Engineer: The target comes from the Pol polyprotein of the plant retrotransposon TNT 1-94: MTTKFEIQKFDRTNSFTLWQVKMRAVLTQQGLQKALLGKEKMPDSLTAEQKEEIDDKALTAIQLCLSDEVLREVLDEKTAAGLWLKLESLYMTKSLTNKLYLKQGLFILRMAEGTSM

The starting minibinder is: SLRAEMRELRADLVEEKREVAEFRASYKRRSEEARGEQSPSTRRLIAERIAELERFEAILQAMIDGLDAAL

Predicted complex (target, then binder):
Amino acid sequence: MTTKFEIQKFDRTNSFTLWQVKMRAVLTQQGLQKALLGKEKMPDSLTAEQKEEIDDKALTAIQLCLSDEVLREVLDEKTAAGLWLKLESLYMTKSLTNKLYLKQGLFILRMAEGTSM
Amino acid sequence: SLRAEMRELRADLVEEKREVAEFRASYKRRSEEARGEQSPSTRRLIAERIAELERFEAILQAMIDGLDAAL
Repeated sequence: MTTKFEIQKFDRTNSFTLWQVKMRAVLTQQGLQKALLGKEKMPDSLTAEQKEEIDDKALTAIQLCLSDEVLREVLDEKTAAGLWLKLESLYMTKSLTNKLYLKQGLFILRMAEGTSM
Repeated sequence: SLRAEMRELRADLVEEKREVAEFRASYKRRSEEARGEQSPSTRRLIAERIAELERFEAILQAMIDGLDAAL
């Protein structure tokens, strides 16, 4: 049975959170998911060369699932863990900012309604 | 009722603050554990994002406090 690990590239128009879940699943299917935690968190039974190989495979797999525009922003990262953390800093906090602005708007409305009485 | 809507908003704010704090703690821990595997620019960005998340938590708490005073 041929297993396909195709996911939609992340391109800022799709959900980063959903993309991240799918990307982690792809890495898990390939046995690469521990690279996201960094090479120091990989099992001690692995040699330094084996850890580097896993990291390289995870790094390139993630890169291939990014649009050209997103990839250009993160090309300076040379490890899977570094790339993963940078993507989160660029795209996860933006979603949280948007949620905060919506809640502030509702808070202002509710407080204004309360003071009119 | 307005008080019921304010209590509902308060619950939403408490949950969002918990989610932000959980992400911040996880993000900080993971970044520290992989510190040697990050570019200098990424280390600076991570520090800025952690500070930003702390500010988000403070803003959420201030709104919770405001609702508590009104309720």

What is the site like?

Analyst: It is mostly helical. The binder's two helices lie along target residues from Leu85 to Met111, where greasy side chains mingle with charged ones such as Glu88, Lys99, Lys103 and Arg110. The binder's connecting loop reaches target Lys39, Glu77 and Thr79. Every structure and effect here is a model's prediction, with no binding measurements behind it.

Engineer: With the starting design as the reference, take E5S with Y27W. Binder Glu5 forms a salt bridge with target Arg110, and Tyr27 rests on target Leu85, Glu88 and Ser89.

Analyst: Predicted binding is reduced. Tryptophan keeps those neighbors and adds a hydrogen bond to Glu88, while serine touches Arg110 without pairing charges. The missing bridge may matter, but either swap could be responsible.

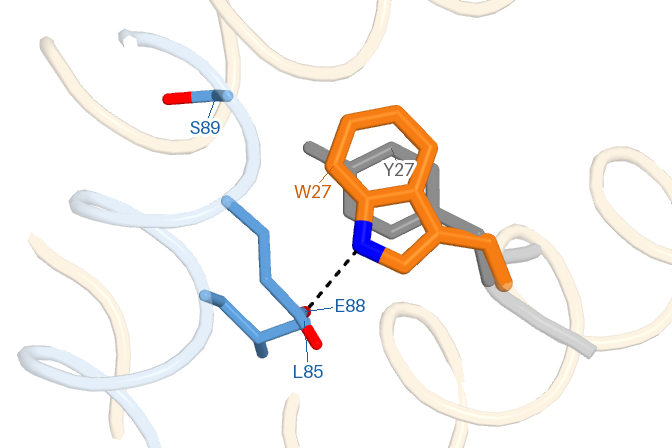
Y27W beside target Leu85, Glu88 and Ser89, with the old side chain gray, the new one orange and target residues blue. These views use one predicted model apiece and draw its polar contacts as dashes; the discussion ignores those that don't recur across predictions.

Engineer: What about E5V alone? Besides bridging to target Arg110, Glu5 sits near the like charge of target Glu113.

Analyst: Predicted affinity is lower. Valine only grazes Arg110, so the salt bridge is probably worth more than relief from that repulsion.

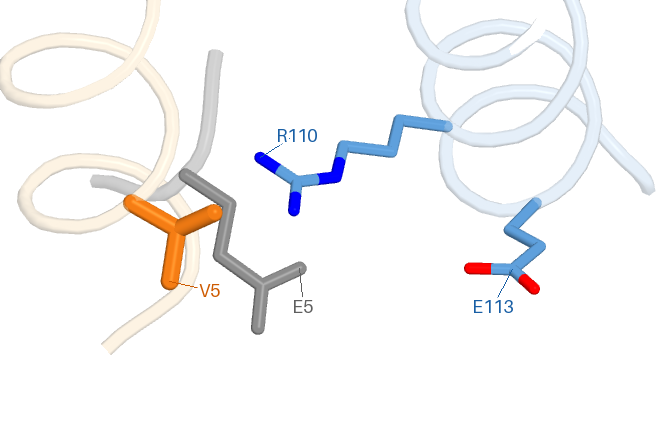
E5V with target Arg110 and Glu113.

Engineer: And L2H with M63F? Binder Leu2 touches target Glu113, and Met63 lies against target Gln104 and Phe107.

Analyst: The pair is computed to be unfavorable. Histidine meets target Gly114 instead, and phenylalanine keeps methionine's partners. Binder Phe56 and Ile59 lose contact with target Leu96 and Leu100, respectively, perhaps because the rigid ring disturbs their helix's fit.

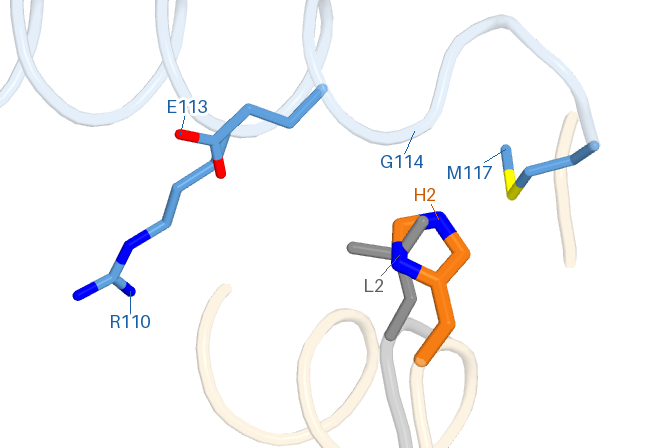
L2H near target Arg110, Glu113, Gly114 and Met117.

Engineer: Binder Ala34 just brushes target Leu37, Gly38, Ala81 and Leu85. What does A34I do?

Analyst: This mutant is predicted to bind more weakly. Isoleucine settles against Ala81 and Leu85, but binder Ser31 loses Leu85 and Glu37 loses Gly38. The added bulk seems to displace its neighbors.

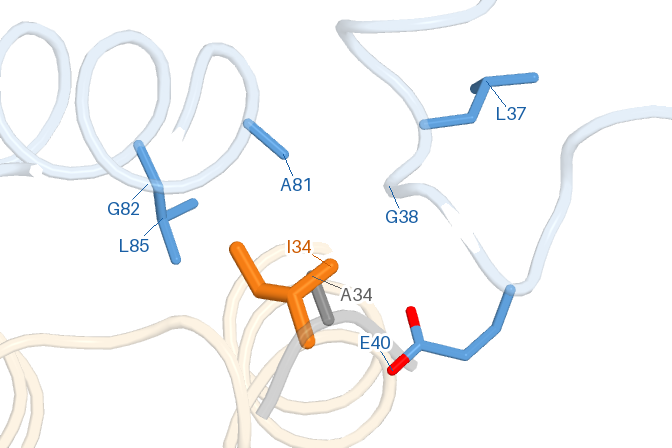
A34I among target Leu37, Gly38, Ala81 and Leu85.

Engineer: How about E37V? In the binder's loop, Glu37 touches target Gly38 and hydrogen-bonds to Lys39 and Thr79, close to the negative Asp55.

Analyst: Predicted binding is essentially unchanged, and the reference stays. Valine makes no lasting contact. Escaping Asp55 and a new bridge from binder Glu33 to target Lys41 may offset the lost bonds.

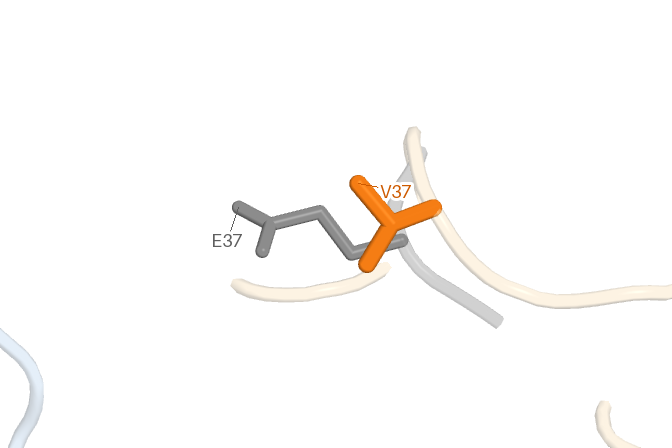
E37V, with the old binder overlaid on the new pose.

Engineer: Next is E16L. Binder Glu16 lies against target Lys99 and forms a salt bridge with Lys103.

Analyst: Predicted binding is improved, and this becomes the reference. Leucine nestles against target Lys99 and Leu100, while binder Glu5 and Met6 gain contact with target Phe107. Lysine's long stem is greasy, so covering it and the adjacent leucine plausibly outweighs the charge pair.

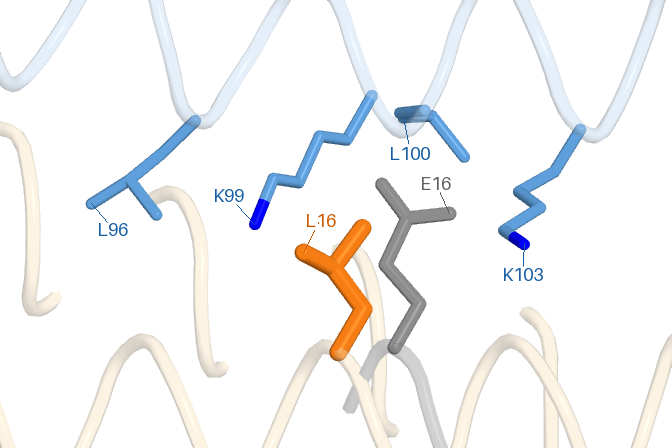
E16L with target Leu96, Lys99, Leu100 and Lys103.

Engineer: Then L16D with E37L? Binder Leu16 covers target Lys99 and Leu100, and Glu37 bonds to target Lys39 and Thr79.

Analyst: Predicted affinity is far lower. Aspartate bridges to target Lys99 and Lys103 but leaves Leu100, the new leucine hardly reaches Thr79, and the binder shifts. New salt bridges do not rescue the pair, though this mutant cannot apportion the loss.

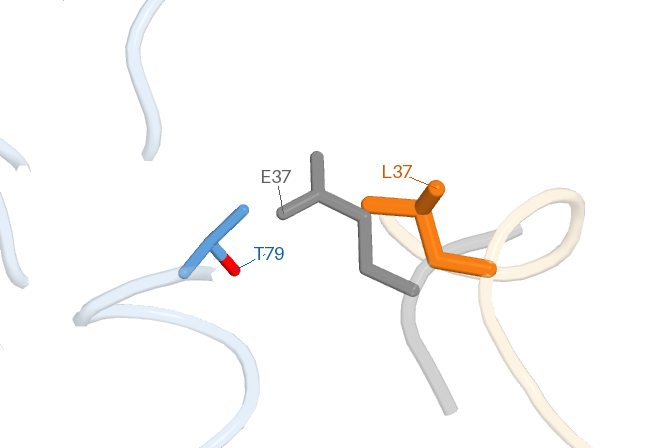
E37L near target Thr79, with the old binder overlaid on the new pose.

Engineer: What of L13N with M63H? In this reference, binder Leu13 skims target Leu100, and Met63 sits on Leu100 and Gln104.

Analyst: The mutant is less likely to bind, by the model. Asparagine finds no stable partner, and histidine meets target Gln104 and Phe107. Both swaps put polar groups near Leu100, which may suit it poorly.

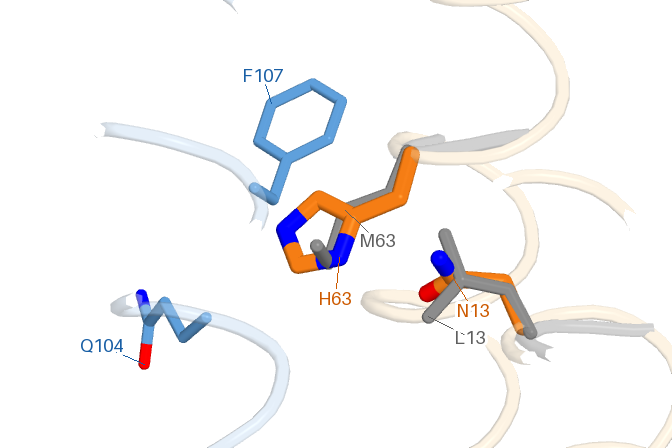
M63H and L13N, overlaid on the new pose, with target Gln104 and Phe107.

Engineer: Consider E37Q with T42Y. Binder Glu37 holds target Lys39 and Thr79, while Thr42 hydrogen-bonds to target Glu77 and touches Lys86.

Analyst: Predicted binding is sharply reduced. The model cannot place the binder reliably, so there are no contacts to interpret. Tyrosine might crowd threonine's spot, but that is conjecture.

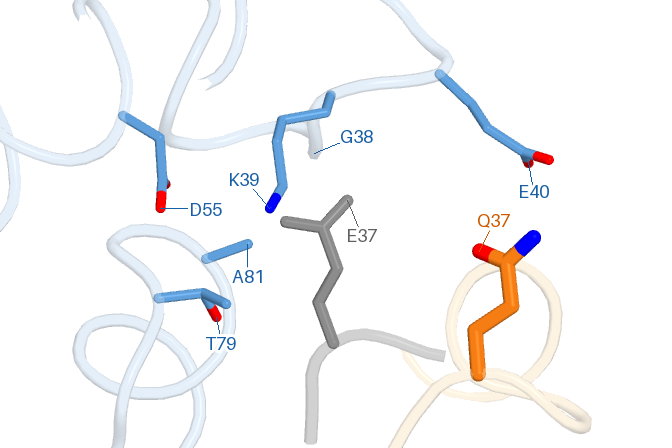
E37Q laid onto the reference pose, near target Gly38, Lys39, Asp55 and Thr79.

Engineer: And E37L by itself, replacing the glutamate that bonds to target Lys39 and Thr79?

Analyst: It is computed to be strongly unfavorable, enough to account for the earlier pairing with L16D. Leucine scarcely meets Thr79 and cannot make side-chain hydrogen bonds. Yet valine is tolerated in the starting design, so lost bonds alone don't explain this; shape or the different reference may matter.

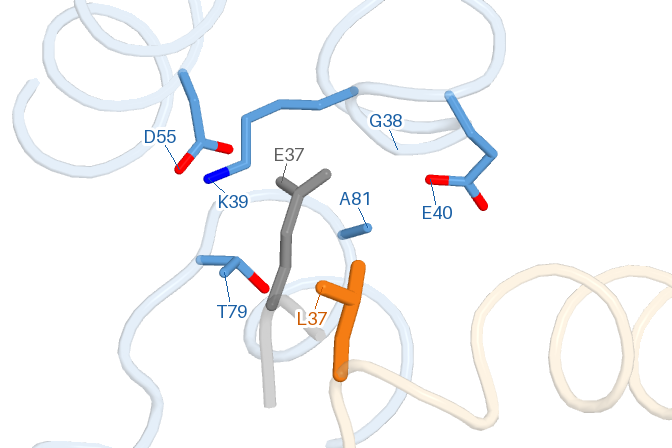
E37L with target Gly38, Lys39, Asp55 and Thr79.

Engineer: Binder Ser31 sits against target Leu85. How does S31I fare?

Analyst: It is predicted to bind much more weakly. Isoleucine holds no consistent contact, and binder Tyr27 loses its hydrogen bond to the backbone of Leu85. A bulky, branched residue probably fits badly here, however greasy its neighbor.

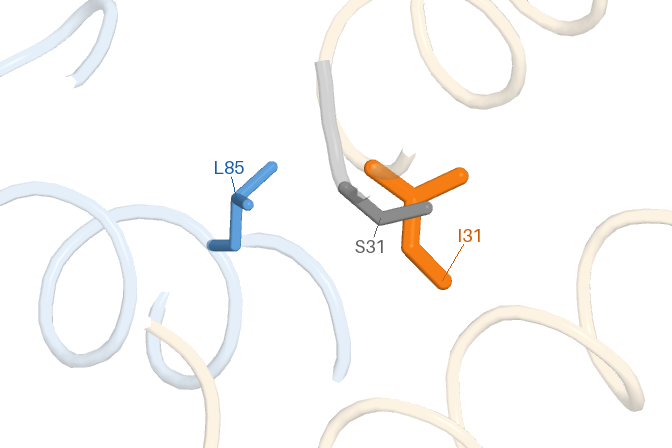
S31I beside target Leu85.

Engineer: What about L16Q with L45F? Binder Leu16 contacts target Lys99 and Leu100, and Leu45 contacts target Ser89 and Leu90.

Analyst: Predicted affinity is much lower. Glutamine keeps only Lys99, while phenylalanine retains both partners. That fits a need for greasy contact with Leu100, though the ring's bulk could contribute.

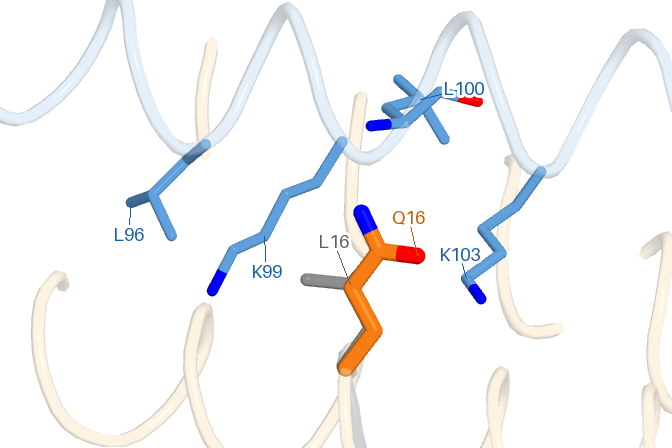
L16Q, overlaid on the new pose, with target Leu96, Lys99, Leu100 and Lys103.

Engineer: And E19R? Binder Glu19 touches target Leu96 and pairs with Lys99.

Analyst: By the model, this mutant is far less likely to bind. No dependable placement emerges. The swap presumably turns attraction to Lys99 into repulsion.

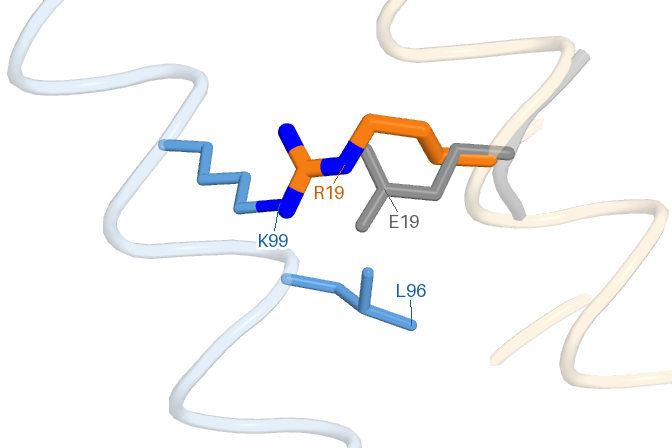
E19R laid onto the reference pose, with target Leu96 and Lys99.

Engineer: Take R30Q with F56H. Binder Arg30 bridges to target Glu88, and Phe56 lies across target Leu96, Thr97 and Leu100.

Analyst: Predicted binding is reduced. Glutamine trades the bridge for contact with target Leu85, and histidine keeps Thr97 and Leu100 but not Leu96. Either loss could be the cause.

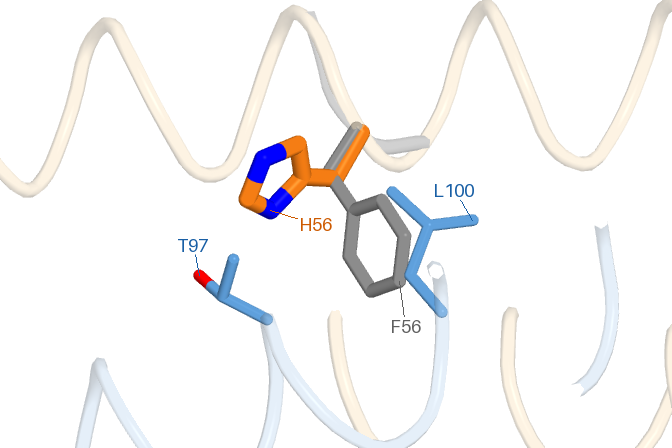
F56H, overlaid on the new pose, with target Thr97 and Leu100.

Engineer: What about Y27L with F56H? Phe56 has those same partners, and binder Tyr27 touches target Glu88 and Ser89 and bonds to the backbone of Leu85.

Analyst: The pair is predicted to bind more tightly and becomes the reference. Leucine only brushes Leu85 and Ser89, and histidine again meets Thr97 and Leu100. The contacts don't explain the gain, and neither swap is isolated. Since both mutants share F56H, the contrast points to R30Q hurting, Y27L helping, or both.

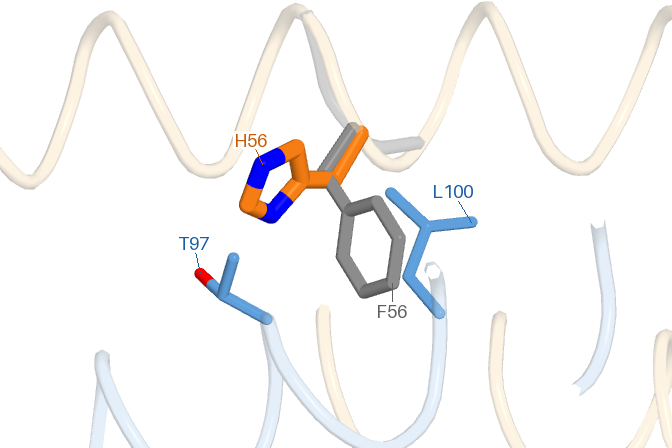
F56H in the mutant with Y27L, overlaid on the new pose, beside target Thr97 and Leu100.

Engineer: And L45M with H56W? Binder Leu45 touches target Lys86, Ser89 and Leu90, and His56 touches target Thr97 and Leu100.

Analyst: Predicted affinity is lower. Methionine loses Lys86, and tryptophan leaves Thr97 for target Leu100, Tyr101 and Gln104. Binder Glu52 also loses its hydrogen bond to Thr97, so the large ring may unsettle the helix, though methionine could share the blame.

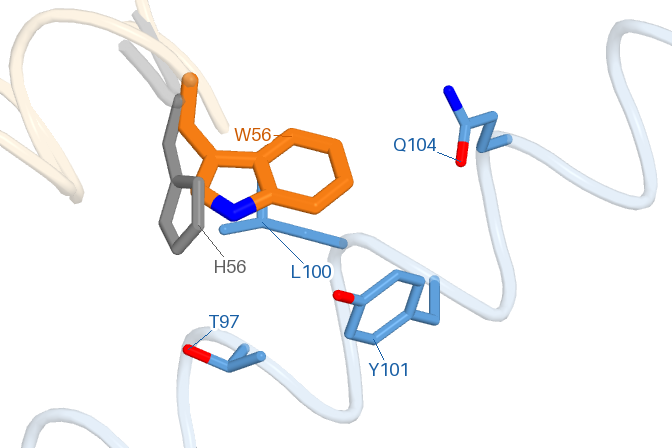
H56W with target Thr97, Leu100, Tyr101 and Gln104.

Engineer: Which design comes out best?

Analyst: The one carrying E16L, Y27L and F56H, whose interface is confidently predicted: SLRAEMRELRADLVELKREVAEFRASLKRRSEEARGEQSPSTRRLIAERIAELERHEAILQAMIDGLDAAL

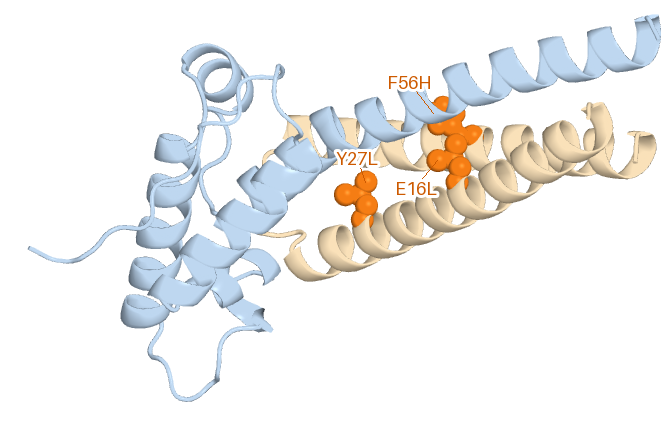
The final complex, with the target pale blue, the binder pale orange and the changed side chains as orange spheres.

Engineer: So what does this target want from a binder?

Analyst: The predictions favor greasy cover along target Leu96, Leu100 and Phe107. The clearest case is leucine at binder position 16, with Leu9, Phe23, Ile59, Leu60, Met63 and Leu67 lining the same stretch. They also favor complementary charges: binder Glu5 for target Arg110, Glu19 for Lys99 and, less certainly, Arg30 for Glu88.

Leucine at binder position 27 and histidine at 56 are favored as a pair, while mutants with tryptophan at either fare worse. Near the binder's loop, Glu37 and Thr42 are the safer choices. Avoid leucine at 37, a positive charge at 19, and bulky replacements for Ser31 and Ala34, where target Leu85 seems to leave little room.